A nanobody against the sulfur carrier protein ThiS

On ThiS from Sporomusaceae, this nanobody covers a largely hydrophobic patch of beta sheet, bordered by glutamates and leading into the C-terminal tail. The structures and effects on binding described here all come from computation, not experiment.

Target sequence: MTLTINGKEEIVANGTTLAALIQEKGLKPAVIVVEYNGTIVKKEEWPNIILKNTDCLEIVAFIGGG

Starting nanobody: EVQLLESGGGEVQPGGSLRLSCAASGFAISKSNMSWYRQAPGKQREWVSTIFRSGKTIYAESVKGRFTISRDNAKNTLYLQMSSLRAEDTAVYYCAKIDFGGDISDPFGRSWGQGTLVTVKP

Folding the sequences together gives this model.
């Protein structure tokens, strides 16, 4: 299936949860905020969100690096 | 190409106010997640605030209630209104465009401006 992450299309396996995507991308849950289809979702909700075709994610860090 | 130019920094007394601006070119800020970061002398760069593409805003706890992030999509400019400034707010402030799919050291692919210095007198 195809998602949009921060305005860029990404191909993801069917049935992937938001929690699994975050883990797969190597992102640290403690330092990010996720907006799922216009709603900010807390990390406790991520395992229960099954991603769908055309879903939109906005993922931002709130701890600096670099 | 993506360019970000911060301005509006300067010296201010404790309790004072400043408004920072970030003029963007090469992309539309209305279609991007935009953040402010800051770096105090001898410290790591830290996140201050984000405005999501949707227009939702979030703030670091240390600035919540004192700072307001906003944007003017017609001018392609990001703002940070700072009030009730304290000595610990002294830092170089950076505007950032947040992408996804950067390298291992910065998976968000952030594009940075040159920074603008804010000094709050002790």
């Amino acid at each position: 299936m195809t998602l949009t992450i921060n305005g860029k299309e990404e191909i993801v396996a069917n049935g992937t949860t938001l929690a699994a995507l975050i883990q797969e991308k190597g992102l640290k849950p403690a330092v990010i905020v996720v907006e799922y289809n216009g709603t900010i979702v807390k990390k406790e909700e991520w395992p229960n969100i099954i991603l769908k075709n055309t879903d939109c994610l906005e993922i931002v860090a709130f701890i600096g690096g670099g | 190409e993506v360019q970000l130019l911060e301005s509006g920094g300067g010296e201010v007394q404790p309790g004072g106010s400043l408004r920072l601006s970030c003029a963007a070119s090469g992309f539309a800020i209305s279609k991007s997640n935009m953040s402010w970061y800051r770096q105090a002398p001898g410290k790591q760069r830290e996140w201050v605030s984000t405005i999501f593409r949707s227009g939702k805003t979030i703030y670091a706890e240390s600035v919540k209630g004192r700072f307001t992030i906003s944007r003017d999509n017609a001018k392609n400019t990001l703002y940070l209104q700072m009030s009730s400034l304290r000595a610990e707010d002294t830092a170089v402030y950076y505007c950032a465009k947040i992408d996804f799919g950067g390298d291992i050291s910065d998976p968000f692919g952030r594009s940075w401006g040159q920074g603008t210095l804010v000094t709050v007198k002790p």

Numbering runs sequentially along each chain and follows no antibody scheme. At the outset, binder F52 and F108 lie around target V60, while binder N33, R53 and S54 engage target E58 and E35. Each step makes substitutions in the current lead, the best binder so far.

The first step, N33H with S54T, is predicted to be neutral for binding. In CDR1, histidine keeps the hydrogen bond to target E58 and adds one to N6. In CDR2, threonine keeps the bond to target E35 and adds packing. CDR3 loses some contact elsewhere, and the starting design stays.

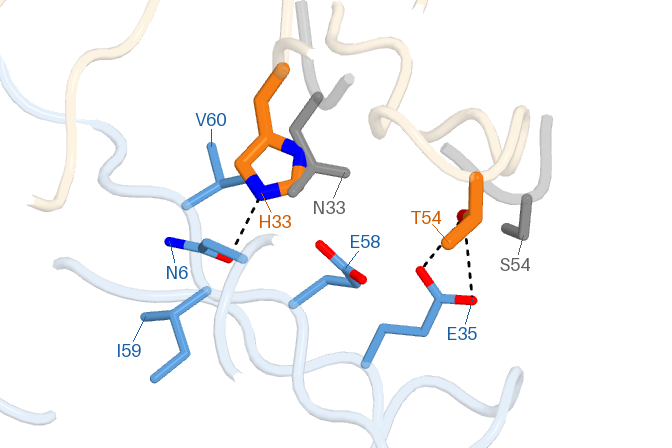
N33H and S54T near target N6, E35 and E58, with old side chains gray, new ones orange and target residues blue. The close-ups each come from a single predicted structure, whose polar contacts are dashed; only those that persist from model to model count as bonds in the text.

With N33H, F52L, K56R and F108I, predicted affinity goes down. Both replaced phenylalanines covered hydrophobic target surface, F52 around V33 and V60, and F108 around L27 and I59. Shrinking both may be costly, but the variant has no reliable modelled position to confirm this.

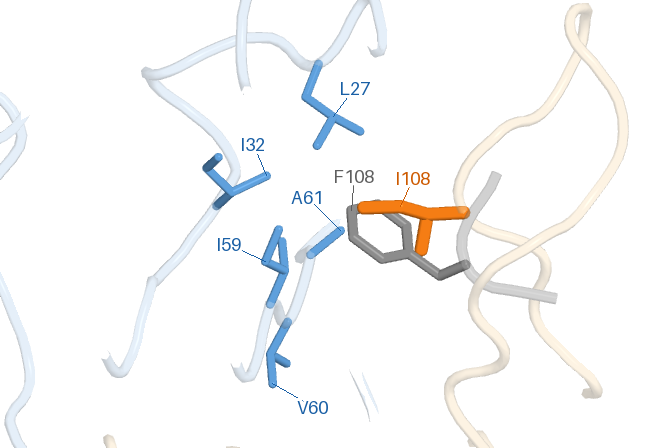
F108I beside target L27, I32 and I59 to A61.

The S54T, I104P variant is expected to bind about as well as the current lead, which is retained. Threonine again adds packing to the hydrogen bond with target E35. Position 104, in CDR3, makes no lasting target contact as either residue.

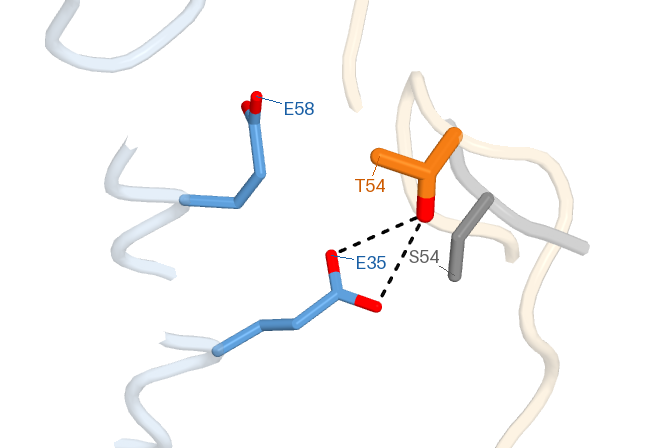
S54T beside target E35 and E58.

Pairing N33Y with D99T greatly weakens the predicted interaction. Binder N33 had bonded to target E58, and D99, in CDR3, had a backbone hydrogen bond with target N6. Tyrosine may be too bulky at position 33, although the modelled complex is too uncertain to blame either substitution.

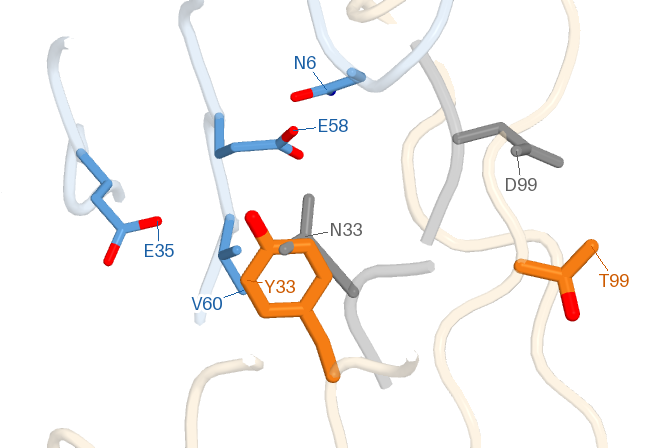
N33Y and D99T near target N6, E58 and V60.

For T50F, F52L, F100W and R110Y together, computed affinity increases, and this variant becomes the current lead. In CDR2, F50 extends beyond target V60 to F62, while the smaller L52 keeps only target E35 and V60. In CDR3, W100 preserves the packing against target I5, N6, K25 and L27, and adds a hydrogen bond to E10 and a backbone one with K8. Y110 bonds to the backbone of target A61 and rests on I63, which arginine only grazed. Wider aromatic coverage plausibly explains the gain, though no single substitution can claim it.

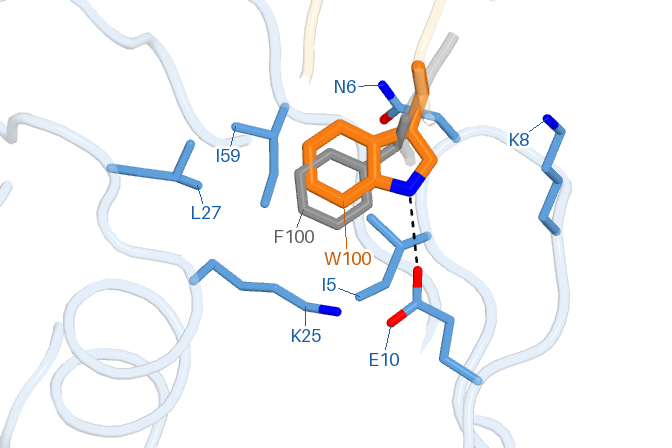
F100W among target I5, N6, K8, E10, K25 and L27.

Consider F50W with R53Y, which badly hurts predicted binding. Tyrosine cannot reproduce the salt bridge from binder R53 to target E58, and tryptophan may overfill the space above target V60 and F62. Both explanations are inferences, since no dependable structure emerges.

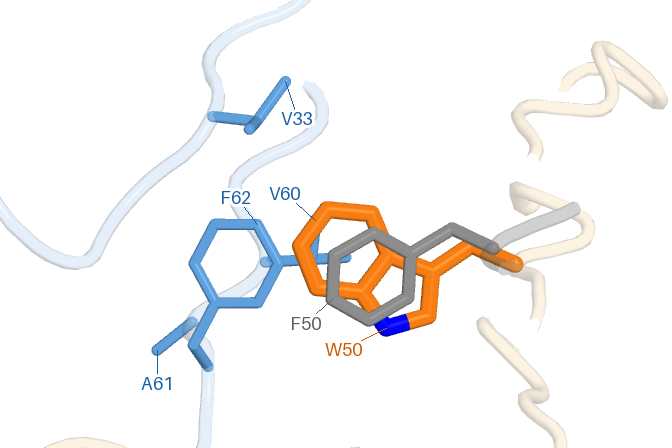
F50W near target V33, V60 and F62.

Applied to the current lead, F50T with F108I is predicted to be detrimental. Threonine only brushes target V60 and F62, and isoleucine gives up target L27, I59 and V60. Binder W100 also loses its bonds to target K8 and E10. The shorter side chains probably leave the hydrophobic strand poorly covered.

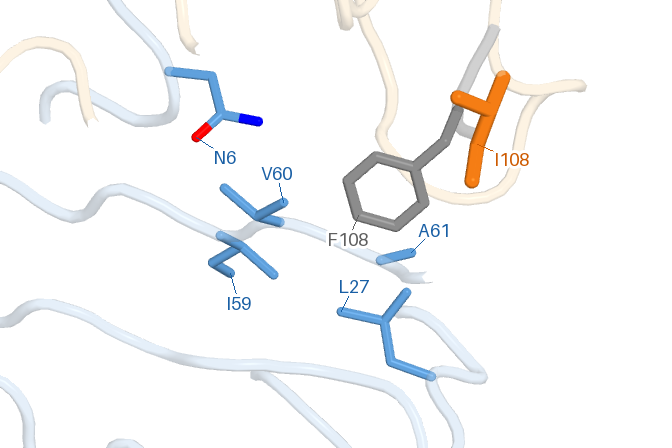
F108I near target L27 and I59 to A61.

With K56T and Y110F, predicted affinity stays about the same, and neither is carried forward. In CDR2, T56 trades a hydrogen bond to the backbone of target G38 for one to E35. F110 loses the bond to target A61 but still lies against I63, suggesting that the tyrosine hydroxyl is dispensable.

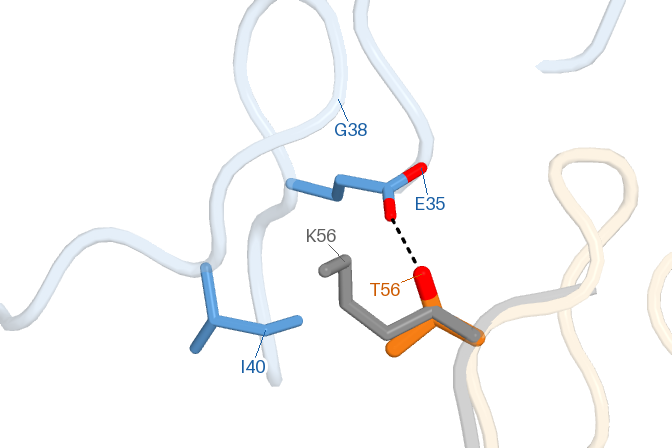
K56T beside target E35, G38 and I40.

The variant carrying N33H, S54T, F108I and Y110F is modelled as a worse binder than the current lead. H33 and T54 add contacts as before and F110 stays on target I63, but I108 comes away from the target, and binder W100 shifts from target I5 and N6 toward I59 and V60. F108I is the likeliest cause, as the other substitutions have appeared in neutral steps.

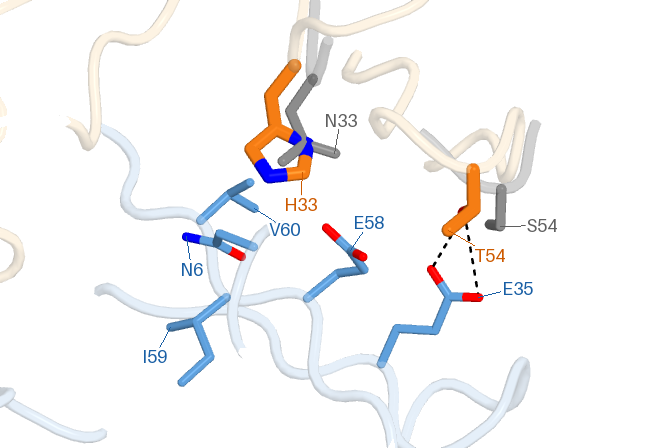
N33H and S54T near target N6, E35, E58 and V60.

Combining L52R with Y110H sharply weakens the computed interaction. Arginine puts a long, charged chain where leucine touched target V60 and E35, and histidine offers target I63 a smaller, more polar ring. Nearby glutamates apparently do not compensate, though the new contacts cannot be modelled with confidence.

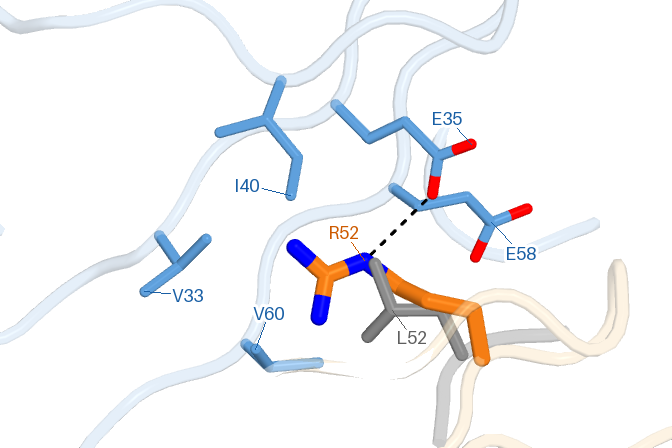
L52R among target V33, E35, I40, E58 and V60.

With I29F, F50T, K56T and I98L, expected affinity decreases steeply. Position 29 in CDR1 stays off the target, and T56 again bonds to target E35. T50 and, in CDR3, L98 both loosen their hold on target V60, while binder W100 loses target K8, E10 and L27. Thinner packing at the centre is the probable cost.

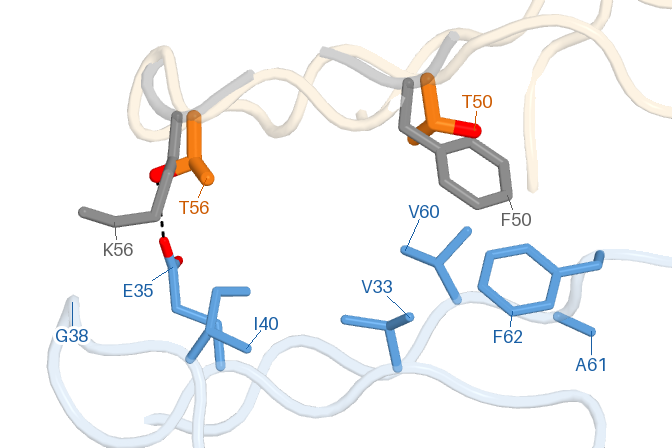
K56T and F50T near target E35, I40, V60 and F62.

Next come N33Y, F50K, I98L and F108G, which severely hurt predicted binding. All the replaced residues touched target V60. No trustworthy arrangement is found, but lysine would bring a charge onto a hydrophobic patch, and glycine removes an aromatic side chain altogether.

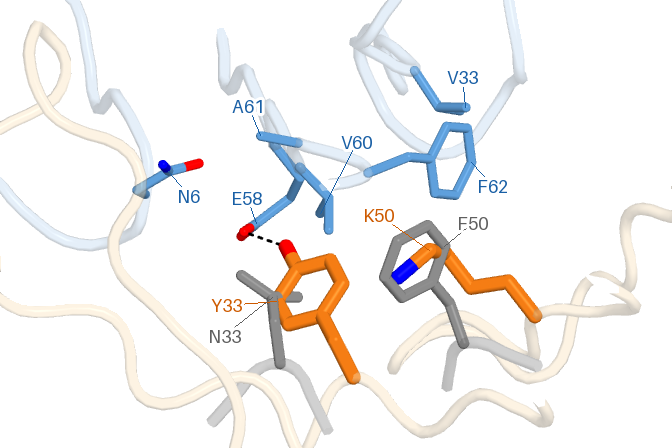
N33Y and F50K near target E58, V60 and F62.

W100Q with Y110I is predicted to be detrimental to binding. Glutamine abandons the site that tryptophan filled between target I5, K25 and L27, and I110 keeps target I63 without the bond to A61. Binder I104 moves onto target K25 and L27, seemingly too little to replace the ring.

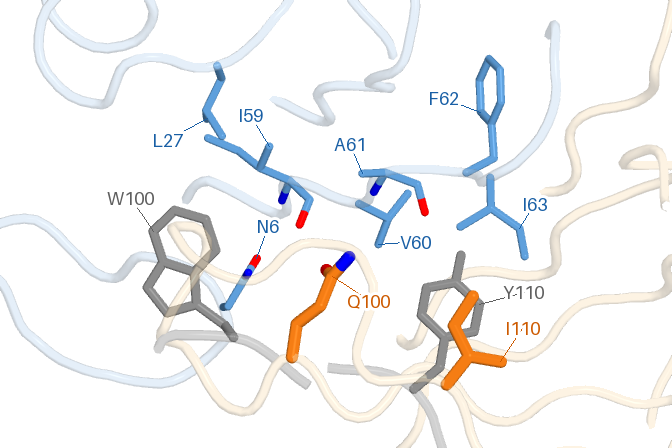
W100Q and Y110I near target N6, L27, A61 and I63.

For W100F with F108I, predicted affinity is essentially unchanged, and the current lead stands. F100 moves onto target I59 and A61, while I108 retains only A61. The relocated ring may cover ground vacated by binder F108, which would explain why F108I is tolerated in this combination.

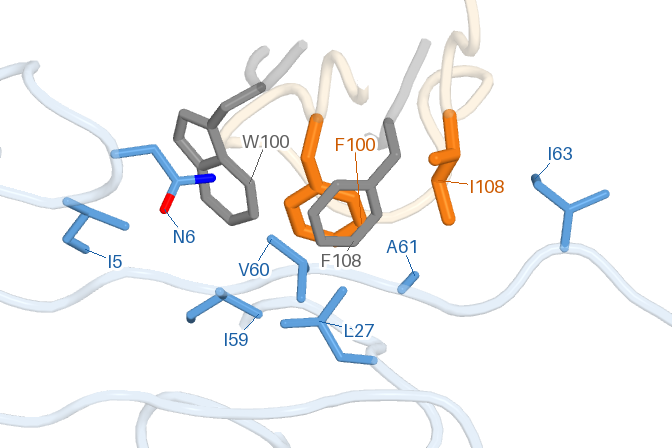
W100F and F108I near target I5, L27, I59 and A61.

The S54T, I98F variant is predicted to be a better binder and becomes the current lead. F98 spans target V60 and A61, where isoleucine reached only V60, and T54 adds packing against target E35. The gain comes even though binder W100 loses its bonds to target K8 and E10. Earlier neutral steps containing S54T point toward the new ring as the cause, without isolating it.

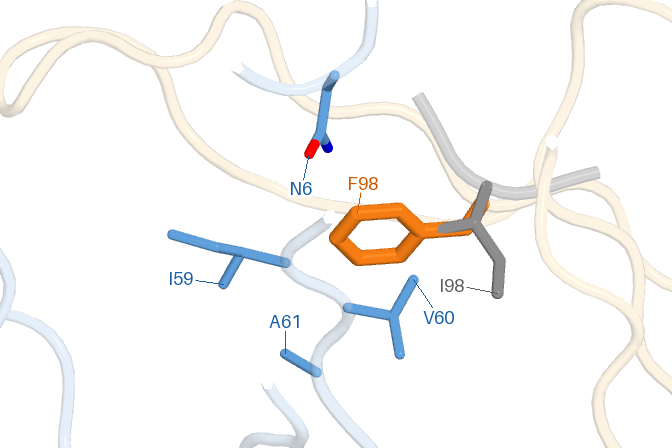
I98F beside target I59, V60 and A61.

Together, R53Y, G101E, G102N and F108V greatly weaken the modelled interaction. Y53 still touches target E58 but forms no salt bridge, and V108 no longer reaches target A61. Neither E101 nor N102 holds a contact, and the backbone bond between G102 and target K25 disappears. The glycines may allow CDR3 a shape that larger residues resist.

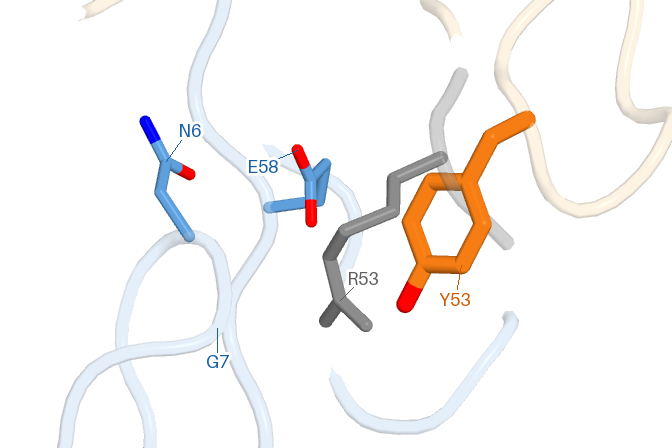
R53Y beside target N6, G7 and E58.

With K56T and I104P, predicted affinity increases, and both are kept. T56 bonds to target E35, giving up lysine's contacts with G38 and I40, and P104 lies against target K25 as isoleucine did. Proline may stiffen CDR3, but the contacts do not clearly explain the gain, and each substitution was earlier part of a neutral pair.

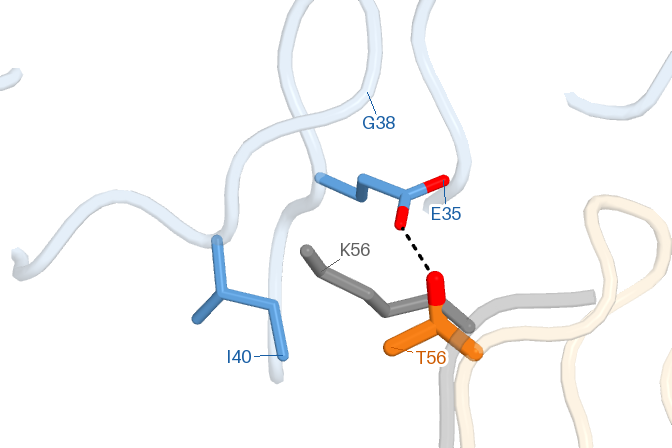
K56T near target E35, G38 and I40.

This variant is the best overall and is predicted to bind far better than the start, with a confidently modelled interface. It carries T50F, F52L, S54T, K56T, I98F, F100W, I104P and R110Y.

Final nanobody: EVQLLESGGGEVQPGGSLRLSCAASGFAISKSNMSWYRQAPGKQREWVSFILRTGTTIYAESVKGRFTISRDNAKNTLYLQMSSLRAEDTAVYYCAKFDWGGDPSDPFGYSWGQGTLVTVKP

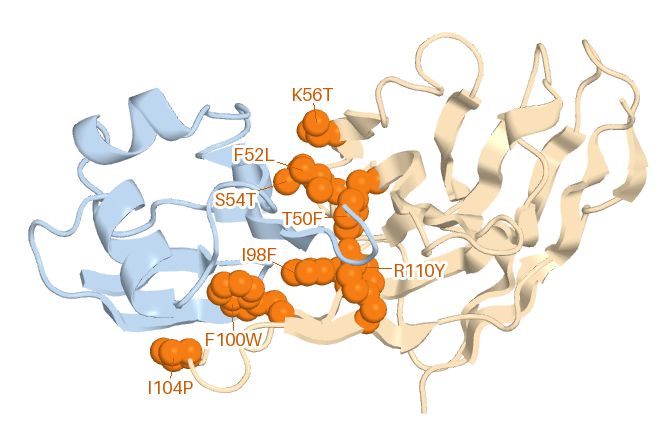
The final complex, with the target pale blue, the binder pale orange and side chains that differ from the start as orange spheres.

The predictions favor aromatic cover along target I59 to I63, supplied by binder F50, F98, F108 and Y110, with W100 reaching toward target I5 and L27. Leucine suffices at binder position 52, and phenylalanine can serve at 110. At the acidic border, they favor binder R53 against target E58 and modestly sized hydrogen-bonding side chains at binder positions 33, 54 and 56. The preferred CDR3 keeps its glycines at 101 and 102 and has proline at 104.

Because the substitutions come in groups, the warnings are inferences. The predictions argue against charge at binder positions 50 and 52, tyrosine at 33 or 53, threonine or tryptophan at 50, glutamine at 100, and a smaller residue at 108 unless another ring takes over its ground.